The target is shikimate kinase from Alphaproteobacteria.

Target sequence: MNQHKSQTKSDAARQFIVLVGLMGSGKTSIGRRIAGASGLPFVDTDDEVEKAAGCTIPEIFSRFGEQEFRNGERRVIARILAGQPSVIASGGGSFIDGQTRAAIKKHGVCIWLRADLDTLVKRTQRKNNRPLLQNGDPREILRRLMEERYPIYGEADIIIDVGDELADHTAKRAMKLIDEFRKQDAAASVK

Starting minibinder: MTEEELEDKALAYSQAIEAAETVQKLDDEEKKRELMEELAEIKSDMSVDEKFDAFFRIMGKALS

Computed backbone of the complex, before any changes:
């Protein structure tokens, strides 16, 4: 009995590449390079949320509340995932939402750009002389976010540790890992 | 748009979301309302530095 098994269904099933991670992890810079290497467009979900709402994210929260922001975020991500394959920088806490996380993992290869606290602090502070007295403690804010989100980000398909490395080099490592993941995924489907 | 400008825009989105989430979790309804109004006053045409300062100031007030 001849069995013609093709790789095309596994390739078609997970054509999106989705980046998750905290602010300062490099989703934009690394994501744009992955998009270039993959021949895919780059999409920022927060940008798409503002476009769909016709107002800024702070305005969405103040006028409609957090639940409506999350509902809009879910709808926007679902629309993106129903369209042409792309590299997606997933915004804010979108991956924390179980429906969104399930949709991302169904349609794409999910990559966690994991940074340590020192890296995140450096990348989120634009000025070395920013006064601590005016603002909250950025380090403490990021530490709380790490504690809250890193267990959930661990559900990503690929984890990439980011740090002092140039974004070009990190993107090249990401492409190798994506290729390896897809080969393993295709082999499992043939079984 | 330059890569730096794209990174700054993405960072401003993230900080806006985190500030708004922090404020929404407050039990004090008066403080919550006041800080949400401060958040809503952050305009798209403000400089990135002005936005970051405002977001961190609001978060500092919310957490104090």
């Amino acid at each position: 009995m001849n069995q013609h098994k093709s790789q095309t269904k596994s390739d078609a099933a997970r054509q999106f590449i989705v980046l998750v991670g905290l602010m300062g992890s490099g989703k934009t810079s690394i994501g744009r390079r992955i998009a270039g290497a993959s021949g895919l467009p780059f999409v920022d979900t927060d940008d798409e949320v503002e476009k769909a709402a016709g107002c800024t994210i702070p305005e969405i929260f103040s006028r409609f509340g957090e639940q409506e922001f999350r509902n809009g975020e879910r709808r926007v991500i679902a629309r993106i995932l129903a369209g042409q394959p792309s590299v997606i920088a997933s915004g804010g806490g979108s991956f924390i939402d179980g429906q969104t996380r399930a949709a991302i993992k169904k349609h794409g290869v999910c990559i966690w750009l994991r940074a340590d606290l020192d890296t995140l602090v450096k990348r989120t502070q634009r000025k070395n002389n920013r006064p601590l007295l005016q603002n909250g403690d950025p380090r403490e804010i990021l530490r709380r976010l790490m504690e809250e989100r890193y267990p959930i980000y661990g559900e990503a398909d690929i984890i990439i540790d980011v740090g002092d490395e140039l974004a070009d080099h990190t993107a090249k490592r990401a492409m190798k890992l994506i290729d390896e993941f897809r080969k393993q995924d295709a082999a499992a489907s043939v079984k | 748009m330059t890569e730096e400008e794209l990174e700054d825009k993405a960072l401003a989105y993230s900080q806006a979301i985190e500030a708004a989430e922090t404020v929404q979790k407050l039990d004090d309804e008066e403080k919550k309302r006041e800080l949400m109004e401060e958040l809503a006053e952050i305009k798209s045409d403000m400089s990135v530095d002005e936005k970051f300062d405002a977001f961190f100031r609001i978060m500092g007030k919310a957490l104090s």

All structures and binding changes here are computational predictions, unconfirmed by measurement.

I17T/K25R, in the binder's first helix, is predicted to destabilize the complex. I17 packs against target I57, F61 and F69, whereas threonine keeps only F69. R25 adds salt bridges to target E66 and E148, though it sits near the like-charged R149. The likely cost is a smaller, polar side chain on a hydrophobic patch. The starting design remains the parent.

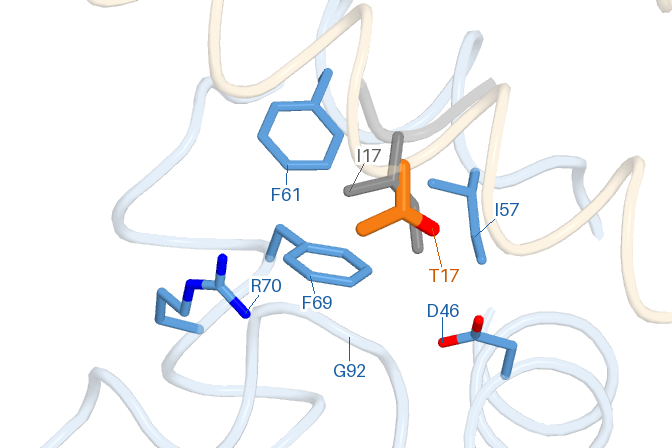
I17T near target I57, F61 and F69, with the old side chain gray, the new one orange and target residues blue. Only one of the repeated predictions is pictured each time, with dashes for its possible hydrogen bonds; only those that persist from model to model count as bonds in the text.

S14P/A16W is predicted to destabilize the complex severely. S14 lies against target M23 and A16 against target P58, but the mutant cannot be placed reliably. Proline may disrupt the first helix, or tryptophan may not fit. Neither is kept.

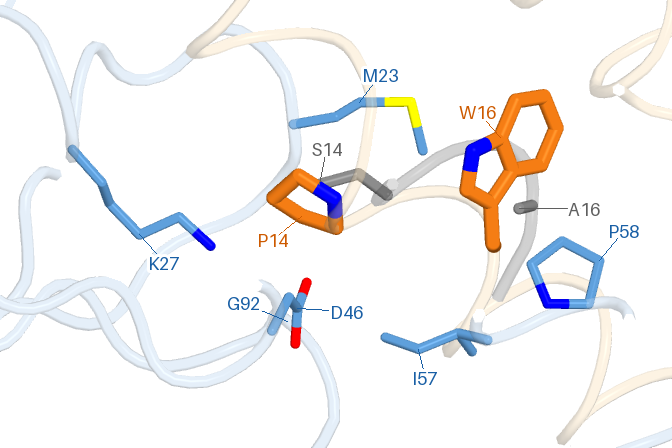
S14P and A16W near target M23, K27, I57 and P58.

For S14E/L63Y, the prediction is a more stable complex. E14 keeps serine's contact with target M23, hydrogen-bonds to its backbone and forms a salt bridge with target K27, despite the nearby acidic D46. In the third helix, Y63 retains leucine's packing on target R144 and also reaches I141. Either mutation could be responsible, and this mutant becomes the parent.

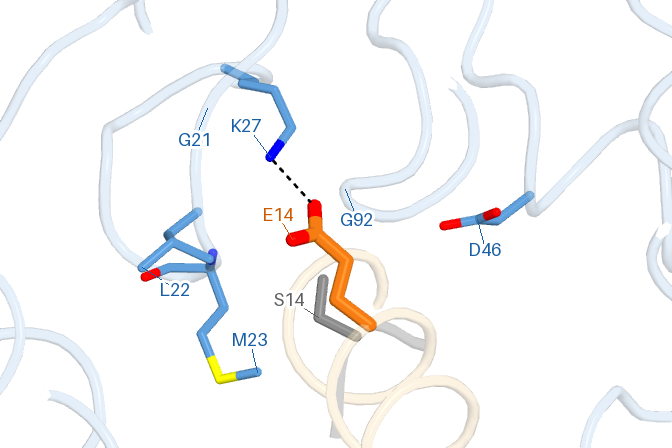
S14E beside target M23, K27 and D46.

K25Y/M36W is predicted to destabilize the complex strongly and is discarded. K25 only grazes target E148, and tyrosine finds no lasting partner. In the second helix, W36 rests on target F61 as methionine does. These contacts do not explain so large a loss.

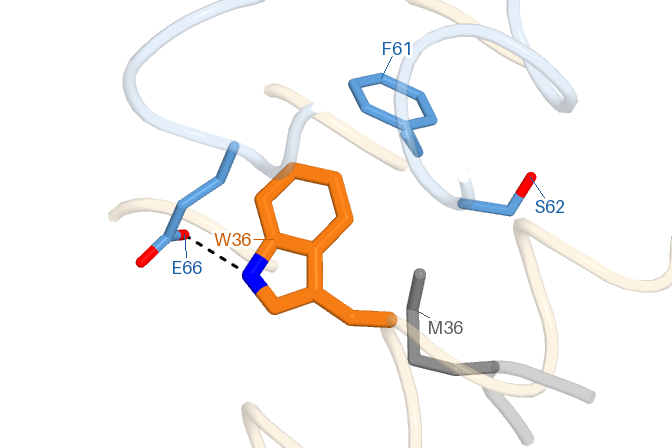
M36W near target F61, S62 and E66.

E14H/Y63N leaves predicted stability about the same. H14 stays against target M23 and replaces the salt bridge to target K27 with a hydrogen bond. N63 gives up the packing on target I141 and R144. The binder shifts and makes new contacts elsewhere, which may compensate. The parent is unchanged.

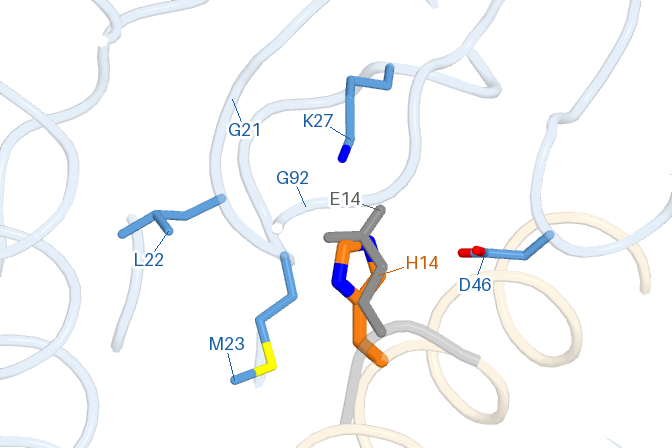
E14H beside target M23, K27 and D46.

With E14F/Y63D, the complex is predicted to be much less stable. F14 packs on target M23 and L145 but cannot make glutamate's polar bonds, while D63 leaves target I141 and R144. Since the preceding mutant tolerates losing Y63, the missing partner for target K27 is the likelier cause. Both mutations are dropped.

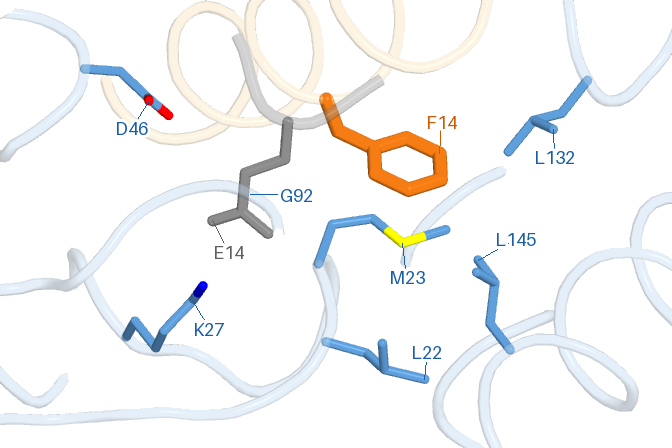
E14F among target M23, K27, D46 and L145.

K25R/S47P/D53A is predicted to stabilize the complex. R25 trades lysine's marginal contact with target E148 for a salt bridge to target E66. Position 47, in a loop, has no persistent target contact before or after, and A53 loses aspartate's faint contact with target N135. The salt bridge may help, and proline may stiffen the loop, but their effects are not separated. All three enter the parent.

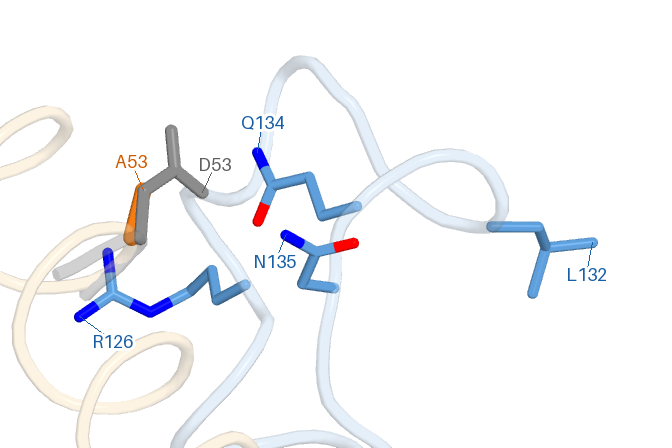
D53A near target R126, L132 and N135.

A large predicted destabilization follows E4P/E14L, and no dependable binding arrangement emerges. In the parent, E4 pairs with target R126 and K127, and E14 with target K27. Neither replacement can form a salt bridge, and leucine repeats the nonpolar substitution at position 14. The parent stays.

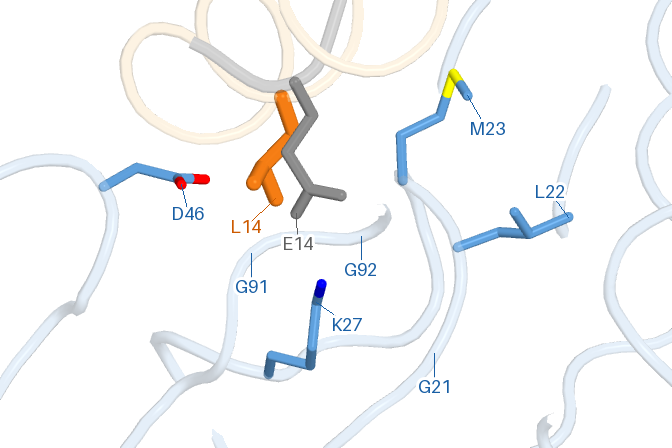
E14L near target M23, K27 and D46.

E21S/Q24S is predicted to make the complex more stable. E21 forms salt bridges with target R70 and R149 but lies close to the acidic target E66. Serine removes that like-charge pairing and hydrogen-bonds to R70. S24 exchanges glutamine's bond to the target F61 backbone for packing on E66. Relief of repulsion plausibly outweighs the lost salt bridges, and the pair is carried forward.

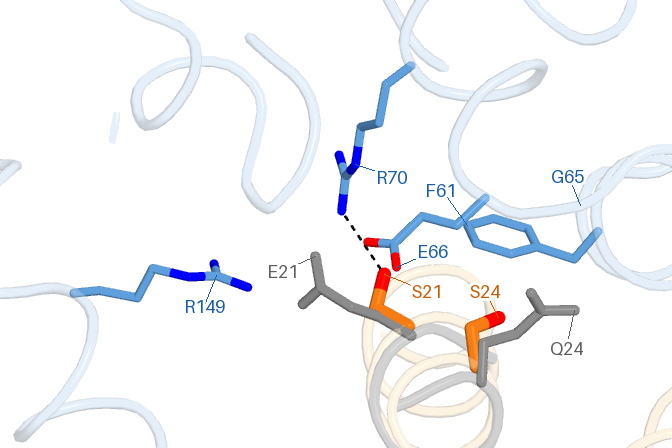
E21S and Q24S near target F61, E66, R70 and R149.

The D8E/Y13R/S21F mutant is predicted to destabilize the complex and is set aside. E8 keeps aspartate's salt bridge to target R126 but loses K127. R13 pairs with target D44, D47 and E50, yet gives up tyrosine's packing on I57, and binder K9 loses its bridge to target D47. F21 replaces the hydrogen bond to target R70 with broader packing. The added contacts apparently do not repay the losses.

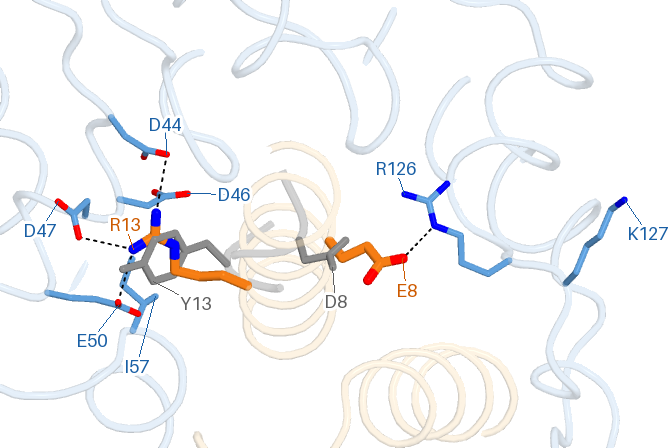
Y13R and D8E with target D44, D47, E50, R126 and K127.

E4P/Y63D has essentially no predicted effect on stability, so the parent stands. P4 loses the salt bridge to target K127, while D63 swaps packing on target I141 and R144 for a salt bridge to R144. Each mutation appeared earlier alongside a nonpolar residue at position 14. Their tolerance here, although in a different parent, points to E14F and E14L as the main causes of those losses.

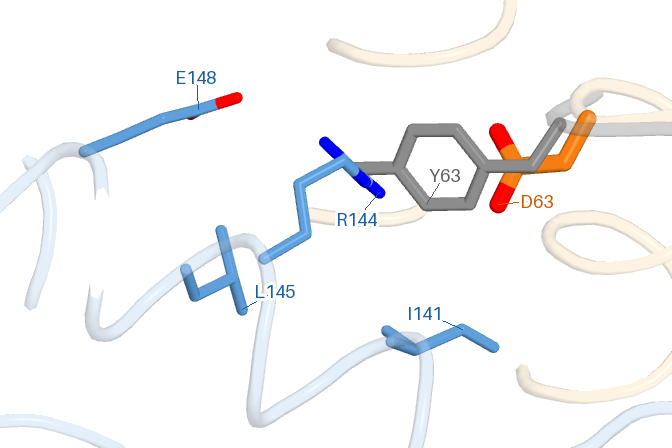
Y63D near target I141 and R144.

Y13K/R25K is also predicted to leave stability roughly unchanged. K13 loses tyrosine's contact with target I57 but forms salt bridges with target D47 and E50. K25 pairs with target E148 in place of E66. Binder K9 and S21 lose their polar contacts, so gains and losses may cancel. Neither mutation is adopted.

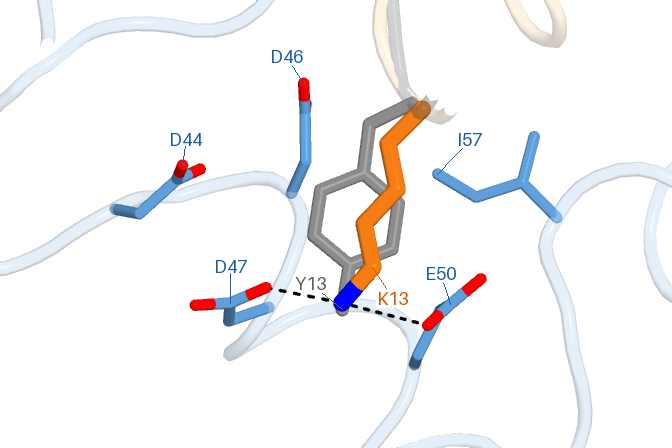
Y13K near target D46, D47, E50 and I57.

E3Y/I17M lowers the predicted stability of the complex. Y3 packs on target R32 and R33 but sacrifices glutamate's salt bridge to R33. M17 keeps target I57 and F69 and exchanges D46 for G92. Flexible methionine may fit less well than branched isoleucine, though the lost charge pair could equally matter. The parent is retained.

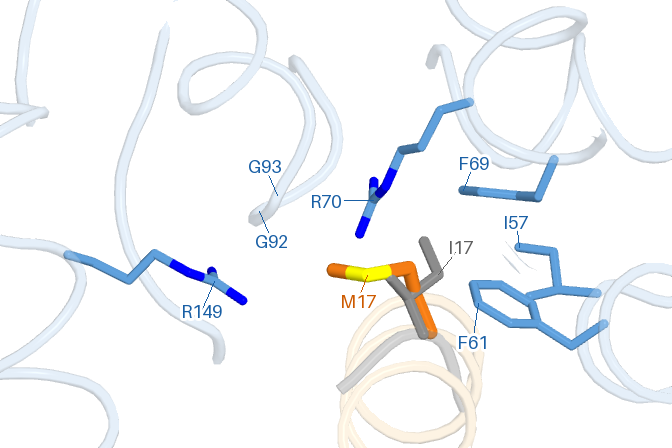
I17M among target I57, F61, F69 and G92.

S21N/G60S is predicted to destabilize the complex sharply and is not kept. N21 preserves serine's hydrogen bond to target R70, and S60, like glycine, only brushes target G136 and I141. Elsewhere, binder Y13, E18 and F56 lose packing on target I57, L145 and M23, respectively. The larger side chains may disturb the fit, but their own contacts do not account for the loss.

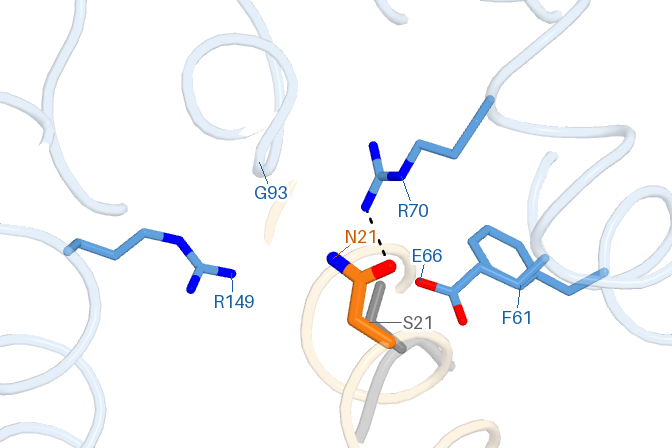
S21N near target E66, R70 and R149.

Q15L/A16V/F52Y gives a complex predicted to be less stable. L15 and V16 keep their predecessors' contacts with target M23 and P58, while Y52 packs on target T124 instead of K127. Binder E7 and Y13 lose hydrogen bonds to the target S29 backbone and D47. Valine's poor helix propensity may contribute, but no single cause is clear. The parent is unchanged.

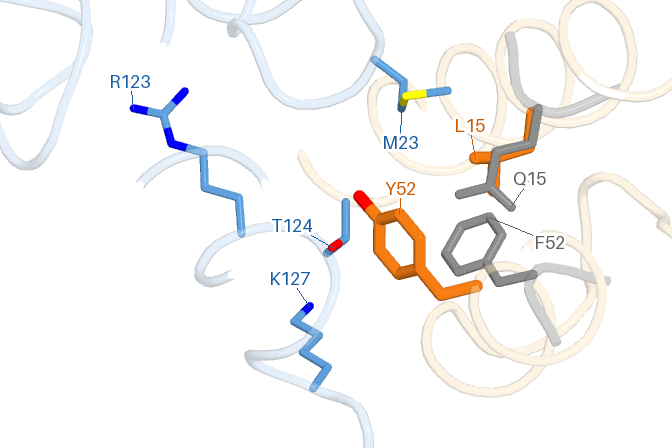
F52Y and Q15L near target M23, T124 and K127.

E4L/Y13W is predicted to destabilize the complex. L4 loses the salt bridge to target K127. W13 hydrogen-bonds to target E50 and packs on T56 and P58, abandoning tyrosine's contacts with D46, D47 and I57. Because an earlier mutant tolerates losing E4, the displaced ring is the stronger suspect. Both mutations are dropped.

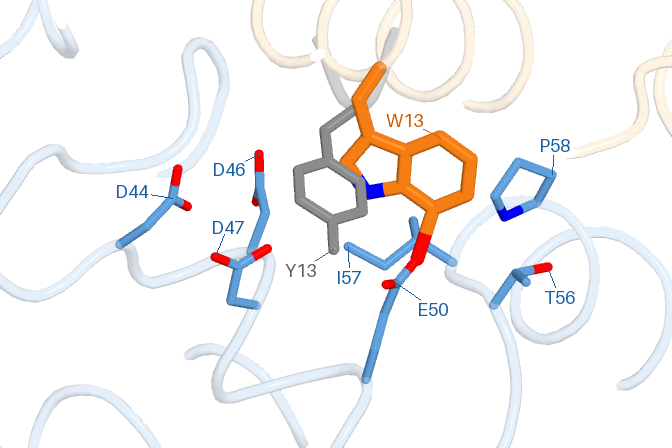
Y13W near target D47, E50, T56, I57 and P58.

The best design combines S14E/E21S/Q24S/K25R/S47P/D53A/L63Y. It has a confidently modelled interface and is predicted to form a far more stable complex than the starting design.

Final minibinder: MTEEELEDKALAYEQAIEAASTVSRLDDEEKKRELMEELAEIKSDMPVDEKFAAFFRIMGKAYS

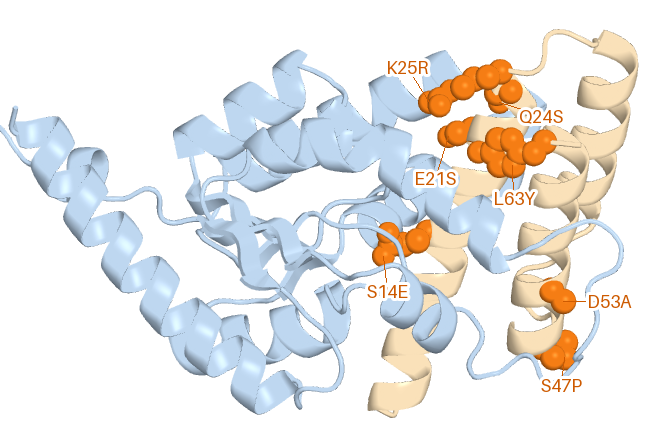
The final complex, with the target pale blue, the binder pale orange and side chains that differ from the start as orange spheres.

The predictions favor a first helix that matches both polar and hydrophobic patches of this target. The clearest preference is at binder position 14, for a polar partner to target K27: glutamate, or possibly histidine. Binder I17 suits target I57 and F69, and Y13 spans I57 and the acidic D46, D47 and E50, where lysine also appears tolerable. Small serines at 21 and 24 suit the area around target E66 and R70, with a basic residue at 25.

The favored design also keeps acidic E3, D8 and E18 opposite target R33, R126/K127 and R149. Binder L11 and F56 cover target M23 and T124, and F56 extends to P138, I141 and L142, although neither position is mutated here. Positions 4 and 63 appear more forgiving.

The predictions argue most against nonpolar residues or proline at 14. Larger residues at 16 and 21, replacements for I17, and arginine or tryptophan at 13 also occur only in mutants with lower predicted stability, though always alongside other mutations.